# Nanobody mutations against a bacterial DUF493 domain-containing protein

Target, a bacterial DUF493 domain-containing protein: MEETENKLHLEYPCAWIYKIIGTDEDEMRMAIDEIIQDRNCLVTFSRSSRNNSYRCLNVEVIVESESHRQTLYELLKAHRAIKIIL

Starting nanobody, numbered sequentially along the chain: QVQLQESGGGLVQPGGSLRLSCAASGDVSSIQNMGWYRQSPGKQRELVATIGVLGLTAHVYSVKGRFTISRENAKNAWYLQMNSLKPEDTGVYYCHANLEGGRSSWGQGTQVTVSS

Folding the sequences together gives this model.
Amino acid sequence: MEETENKLHLEYPCAWIYKIIGTDEDEMRMAIDEIIQDRNCLVTFSRSSRNNSYRCLNVEVIVESESHRQTLYELLKAHRAIKIIL
Amino acid sequence: QVQLQESGGGLVQPGGSLRLSCAASGDVSSIQNMGWYRQSPGKQRELVATIGVLGLTAHVYSVKGRFTISRENAKNAWYLQMNSLKPEDTGVYYCHANLEGGRSSWGQGTQVTVSS
């Protein structure tokens, strides 16, 4: 049954998107630069809240392994410029 | 449920070109990224190229400069343009998608044969 239940198996390397939400886009972009560090990523604006209180950015990056993917997630989650990571 | 269908494989001489296509149907909004893999006889399946939904691409070193992965906007279709083919590129090429929830979907594969 394992061969029919590969639902948690991701193939690496792959392109992965983190969706992050914060209040200051410049600080969020600085956080991305600090954490990702490599040029092999794309950052796009997704949307803002009704009153421009929040910014949502999409960060697409090539992740090399599950450990790499999880490490980037935890670093983004912990950064003070990032209020929510989806 | 995402279904992937490859096409475009075949027999080609060294130095030739092929374009593989992958069409996705079903719950296509669940696709997080796409990749092309290949499996040569007696070897493990290996990544050839990957592309994200925002367009970031990566290719393995052995095909860099010869193969190009791409996506056609709004068609849920992906392509692998293969140029300057070599006998070592022979194998079954699979389209693959990582889906929401850490799941994945594979196509059934398309044979590429580069005969000397």
């Amino acid at each position: 049954m394992e061969e029919t239940e590969n639902k948690l198996h991701l193939e690496y390397p792959c392109a992965w998107i983190y969706k992050i939400i914060g209040t200051d886009e410049d600080e969020m972009r600085m956080a991305i630069d600090e954490i990702i560090q490599d040029r092999n990523c794309l950052v796009t604006f997704s949307r803002s809240s009704r009153n421009n209180s929040y910014r949502c950015l999409n960060v697409e990056v090539i992740v090399e392994s599950e450990s790499h993917r999880q490490t980037l997630y935890e670093l983004l989650k912990a950064h003070r410029a990032i209020k929510i990571i989806l | 449920q995402v279904q992937l269908q490859e096409s475009g494989g075949g027999l080609v001489q060294p130095g030739g070109s092929l374009r593989l296509s992958c069409a996705a149907s079903g719950d296509v909004s669940s696709i997080q990224n796409m990749g092309w893999y290949r499996q040569s006889p007696g070897k493990q399946r290996e990544l050839v190229a990957t592309i994200g939904v925002l367009g970031l691409t990566a290719h393995v070193y052995s095909v860099k400069g010869r193969f190009t992965i791409s996506r056609e906007n709004a068609k849920n279709a992906w392509y692998l343009q293969m140029n300057s083919l070599k006998p070592e590129d022979t194998g079954v090429y699979y389209c693959h998608a990582n889906l929401e929830g850490g799941r994945s979907s594979w196509g059934q594969g398309t044979q590429v044969t580069v005969s000397s």

All structures and outcomes here were predicted by computation and judged at the interface, and none was measured.

## N33D

Binder N33, in CDR1, lay against target A15 and hydrogen-bonded to its backbone. Once N33D was made, the binder was predicted to grip the target far more loosely than the reference, which was the starting design. The mutant could not be placed reliably. Aspartate keeps the shape of asparagine but adds a charge and cannot donate a hydrogen bond, which suggests that the target backbone needed a donor here.

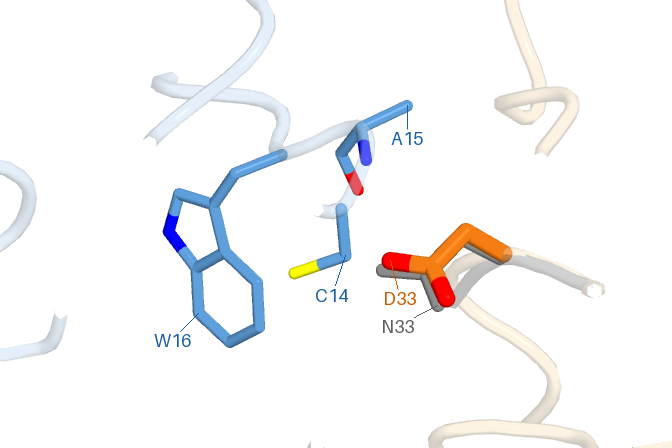
N33D laid onto the reference pose, with the old side chain in gray, the new one in orange and target C14, A15 and W16 in blue. The close-ups each come from a single predicted structure, whose polar contacts are dashed; the text follows the consensus of the predictions, so the two can differ.

## N33H and S104T

This mutant replaced binder N33, the partner of target A15, and CDR3 residue S104, which grazed target H9. It was predicted to bind worse and was dropped. Its position on the target was uncertain. A histidine ring may not reproduce the hydrogen-bond geometry of asparagine, though the two mutations were not separated.

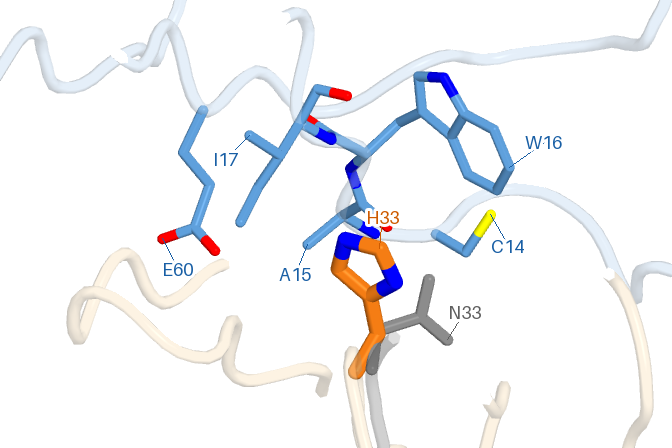
N33H beside target C14, A15, W16, I17 and E60.

## Q32L

Binder Q32, in CDR1, made only marginal contact with target A15. The change to leucine tightened the predicted hold, and Q32L became part of the reference.

L32 rested against target W16, plausibly because a nonpolar side chain suits the broad indole ring. Elsewhere, binder L54 gained contact with target N58 and binder N98 with target E11, while the backbone hydrogen bond between binder G102 and target H9 disappeared.

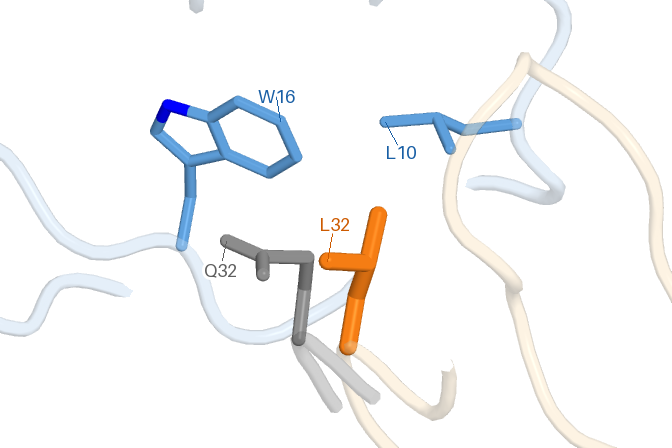
Q32L with target L10 and W16.

## L56F

Binder L56, in CDR2, sat among target N40, C41, L42, E60, V61 and I62, with its backbone hydrogen-bonded to E60. With L56F, the binder ranked below the reference in predicted binding, so leucine stayed. Phenylalanine kept the same partners and the hydrogen bond, so the contacts did not explain the loss. A flat, rigid ring may simply have fitted less well.

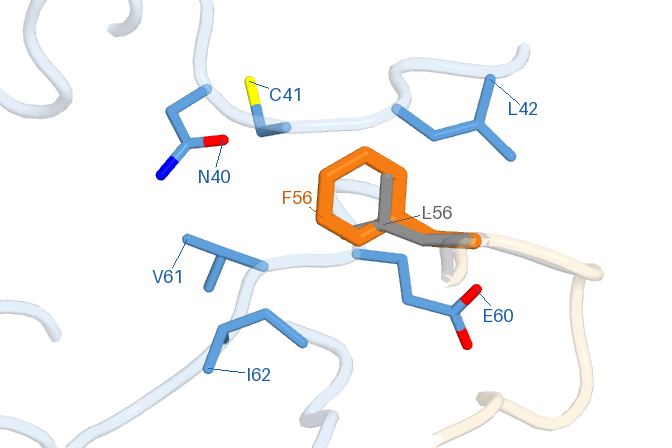
L56F among target N40, C41, L42, E60, V61 and I62.

## V53R

Binder V53, in CDR2, touched target I17 and made a backbone hydrogen bond to target E60. V53R moved predicted binding in no clear direction and was not kept. Arginine preserved both interactions, although binder L54 lost contact with target N58. Placing a positive charge near E60 produced no salt bridge.

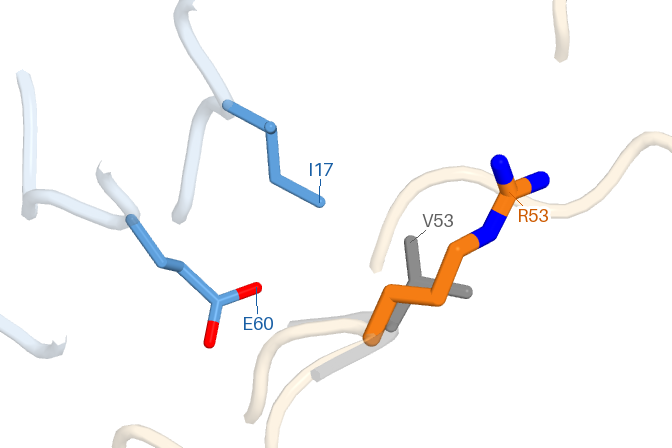
V53R next to target I17 and E60.

## V53A and R103P

Binder V53, which leaned on target I17, was shortened to alanine, and R103, a CDR3 residue with no consistent target contact, became proline. Once both mutations were made, the binder was predicted to grip far more tightly, and it became the reference.

A53 kept the backbone bond to target E60 but no longer reached I17, and P103 found no steady partner. Binder T57 gained a backbone hydrogen bond to target N40, while binder L32 lost its contact with target W16. Alanine may have let CDR2 settle, or proline may have stiffened CDR3, but neither could be credited alone.

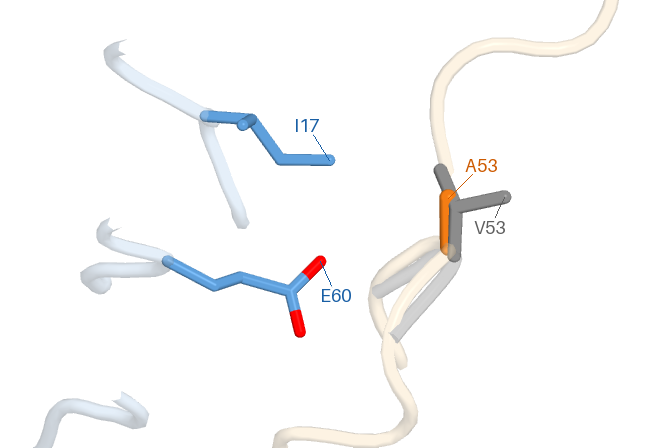
V53A next to target I17 and E60.

## N33Y and L54W

Binder N33 now touched target C14 and still bonded to the A15 backbone. Binder L54, in CDR2, contacted target I17, N58 and E60, with a backbone bond to E60. The N33Y and L54W mutant was predicted to bind far worse and was discarded. No dependable complex emerged. Either large ring could have crowded the interface, and tyrosine also removed the amide that bonded to A15.

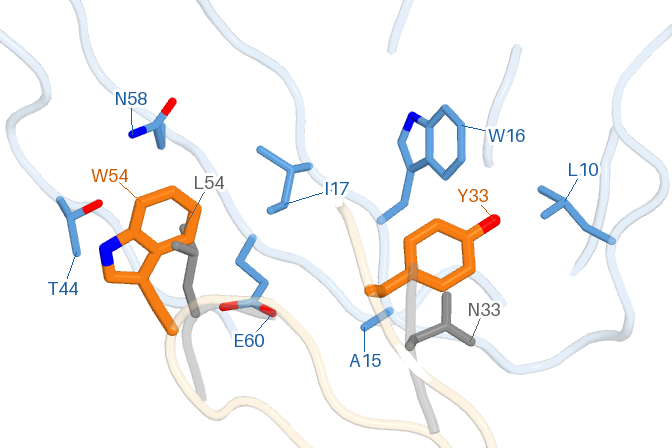
L54W and N33Y with target A15, W16, I17, N58 and E60.

## G52Y and T57I

In CDR2, binder G52 skimmed target A15 and E60, and the backbone of binder T57 bonded to target N40. Changing them to tyrosine and isoleucine made the predicted hold far looser, and the reference stood. The binding mode was unresolved. Glycine can occupy tight spaces and adopt unusual backbone angles, so tyrosine may not have fitted, though T57I could also have contributed.

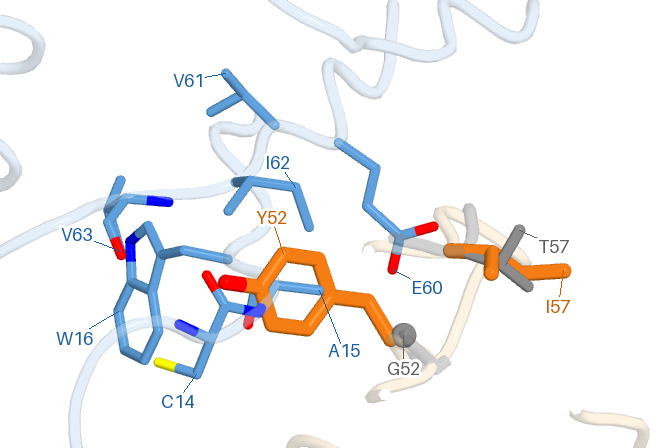
G52Y and T57I laid onto the reference pose near target A15, W16, E60 and I62.

## G52L and L99D

Binder G52 lay just within reach of target A15 and E60, and CDR3 residue L99 brushed target L8. With G52L and L99D, the binder ranked far below the reference in predicted binding, and neither mutation was kept. There was no trustworthy placement to inspect. Crowding at position 52 was again plausible, as was a penalty for the new charge at 99.

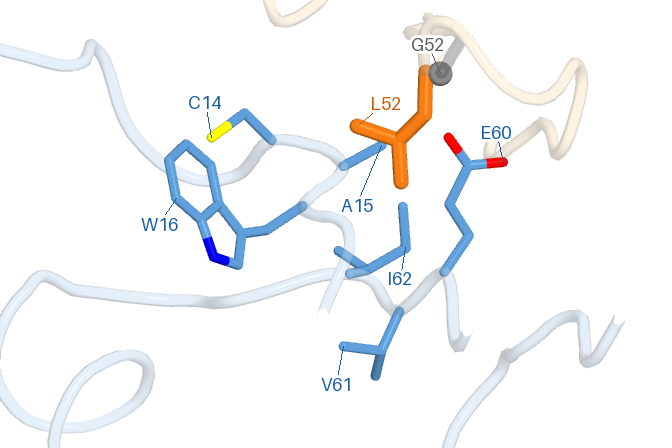
G52L laid onto the reference pose near target C14, A15, W16 and E60.

## T57S and S104T

Binder T57 bonded through its backbone to target N40, and binder S104 lightly touched target E11. T57S with S104T left predicted binding about level, and the reference was unchanged. S57 retained only a faint contact with N40, while T104 settled against target H9. A small loss and a small gain may have cancelled, or neither may have mattered much.

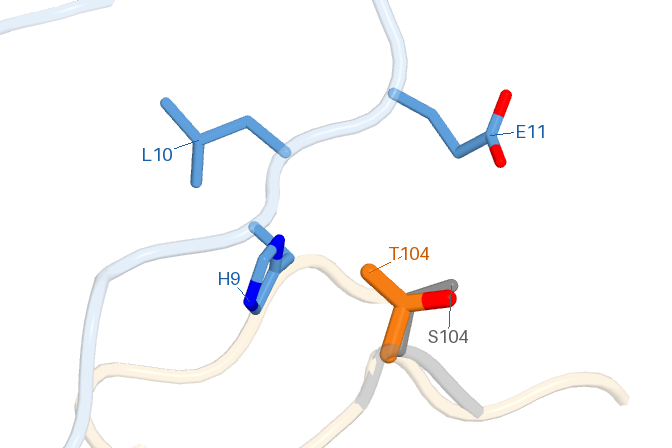
S104T alongside target H9, L10 and E11.

## N98Y

Binder N98, in CDR3, rested on target L10 and hydrogen-bonded to the backbone of target E11. Once N98Y was made, the expected grip was far looser than that of the reference, so asparagine stayed. The mutant could not be positioned with confidence. Tyrosine was probably too large for a site where a short amide reached the target backbone.

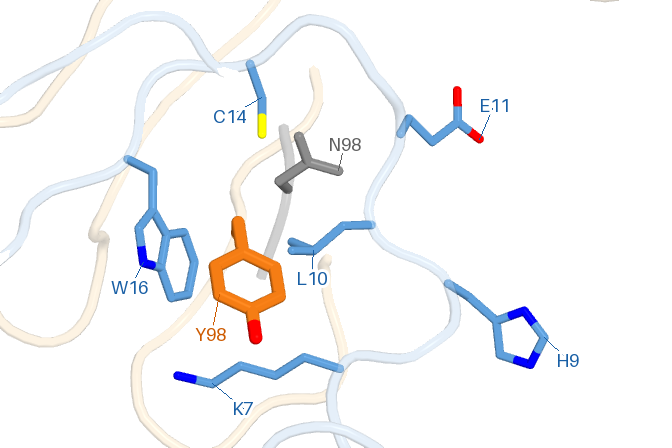
N98Y with target H9, L10, E11, C14 and W16.

## T50L and S104N

Binder T50, in CDR2, only grazed target C14, A15 and I62, and binder S104 did the same with target E11. The T50L and S104N mutant was predicted to bind better and became the reference.

L50 nestled against target P13, C14 and I62, and N104 hydrogen-bonded to the backbone of target H9. Leucine seemed to fill a nonpolar patch that threonine had scarcely reached, while asparagine extended a polar group farther than serine could. Either or both could have produced the gain.

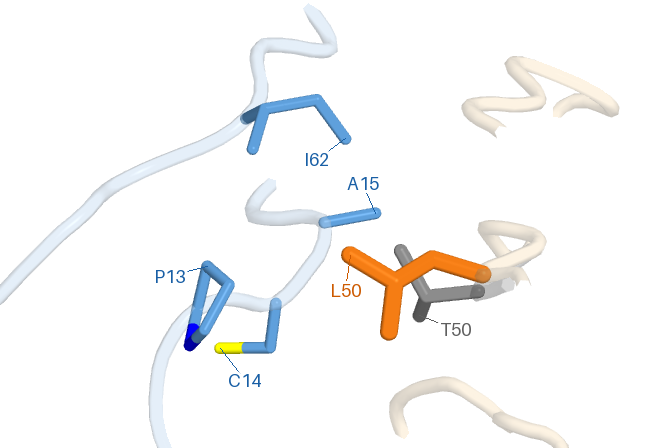
T50L with target P13, C14, A15 and I62.

## I51V and L54V

In CDR2, binder I51 had slight contact with target A15, and binder L54 spanned target I17, N58 and E60. Changing both to valine loosened the predicted hold, and the pair was dropped. V51 still brushed A15. V54 kept I17 and E60, including the backbone bond, but fell short of N58. That lost reach may explain the result, although I51V could also have altered the loop's support.

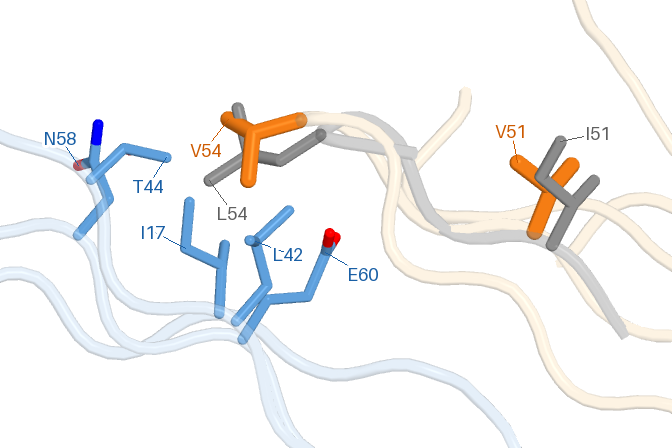
L54V and I51V with target I17, L42, T44, N58 and E60.

## I51W and G52R

Binder I51 and G52 both skimmed target A15, and G52 also approached target E60. With I51W and G52R, predicted binding ranked far below that of the reference, which was retained. No reliable arrangement was found. Every mutant that replaced G52 had fared much worse, consistent with a lack of room there, but each carried a second mutation.

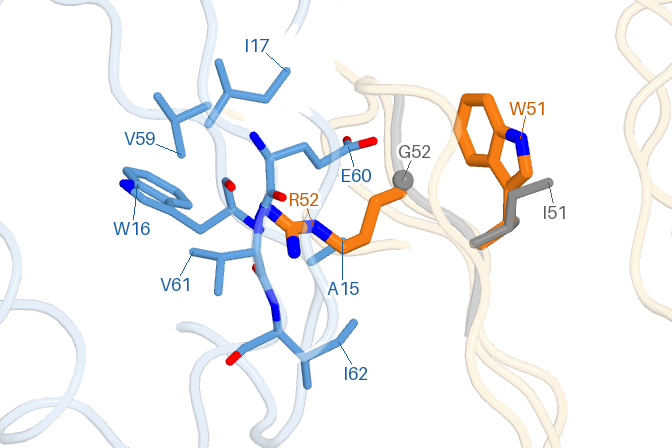
G52R and I51W laid onto the reference pose near target A15, W16, I17 and E60.

## L56T and G101D

Binder L56 covered target N40 to L42 and E60 to I62, while CDR3 residue G101 had a glancing contact with target K7. L56T with G101D moved predicted binding downward and was not carried forward.

T56 kept the backbone bond to E60 and added a side-chain one, but lost C41 and V61. D101 had no lasting target contact. The extra hydrogen bond apparently did not repay the lost nonpolar packing, though replacing a loop glycine may have had its own cost.

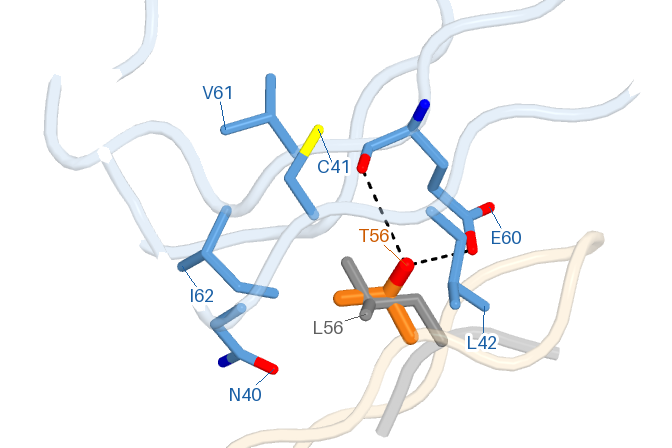
L56T among target N40, C41, L42, E60, V61 and I62.

## N98E and L99I

Binder N98 lay against target L10 and E11 and bonded to the E11 backbone, while binder L99 just reached target L8. Once N98E and L99I were made, the modelled grip was far looser, and both were rejected.

E98 kept the same contacts, including a bond to that backbone, but I99 had no stable partner and binder T57 lost its bond to target N40. A negative charge beside target E11 may have been repulsive, though the effect of L99I was not isolated.

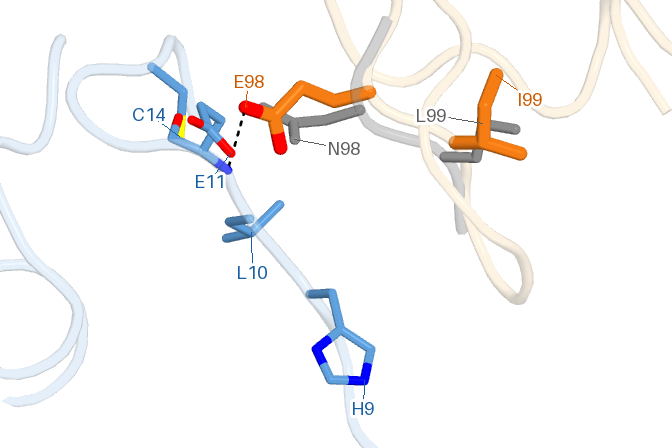
N98E and L99I with target H9, L10, E11 and C14.

## N98L

Binder N98, with its contacts to target L10 and E11, was replaced alone by the similarly sized leucine. The mutant was predicted to bind far worse and was set aside.

L98 still touched L10 but lost both the contact and the hydrogen bond with E11. Binder L50 also parted from target I62, and binder H96 from target E11. Together with the tyrosine and glutamate mutants, this suggested a need for a compact, neutral, polar side chain.

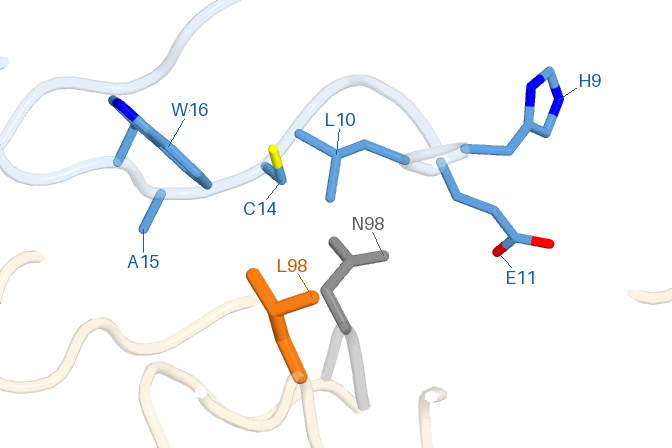
N98L with target H9, L10, E11, C14, A15 and W16.

## N33I

Binder N33 sat against target C14 and A15 and hydrogen-bonded to the A15 backbone. The change to isoleucine made the predicted hold far looser, and the reference stood. I33 touched the same residues but could not form the bond. As with aspartate, histidine and tyrosine, the likely shortcoming was the absence of a well-placed amide.

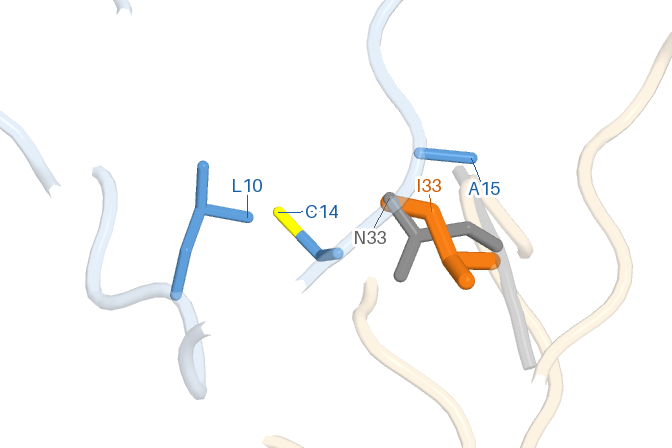
N33I beside target L10, C14 and A15.

## The final design and what the target favors

The best design carried Q32L, T50L, V53A, R103P and S104N and was predicted to bind far better than the start. Its interface was modelled with confidence, and binder L32 again lay against target W16.

Final sequence: QVQLQESGGGLVQPGGSLRLSCAASGDVSSILNMGWYRQSPGKQRELVALIGALGLTAHVYSVKGRFTISRENAKNAWYLQMNSLKPEDTGVYYCHANLEGGPNSWGQGTQVTVSS

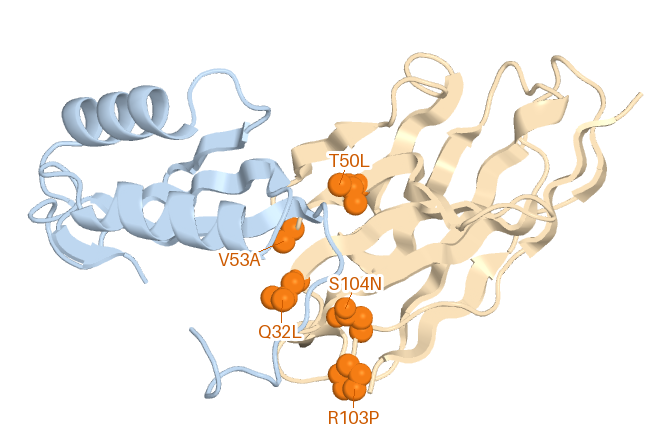
The whole final complex, with the target in pale blue, the binder in pale orange and the side chains that differ from the start as orange spheres.

The predictions favored short, neutral amides that hydrogen-bond to the target backbone, above all binder N33 at target A15 and binder N98 at target E11. Binder N104 made a similar bond at target H9, although its benefit was not separated from that of L50.

Around these bonds, the favored side chain was leucine: binder L32 on target W16, L50 on target P13, C14 and I62, L54 on target I17 and N58, and L56 across target N40 to L42 and E60 to I62. The CDR2 backbone held target E60 through positions 53 to 56 and target N40 through position 57. Alanine sufficed at binder position 53 and, paired with P103, gave a large predicted gain. Binder L47, A58 and H96 touched target P13, I62 and E11, respectively, but were never varied.

The predictions argued against replacing binder N33 or N98 with acidic, aromatic or aliphatic residues, and against a phenylalanine at 56. With less certainty, because the mutations came in pairs, they also favored keeping glycine at 52 and avoiding shorter side chains at 54 and 56.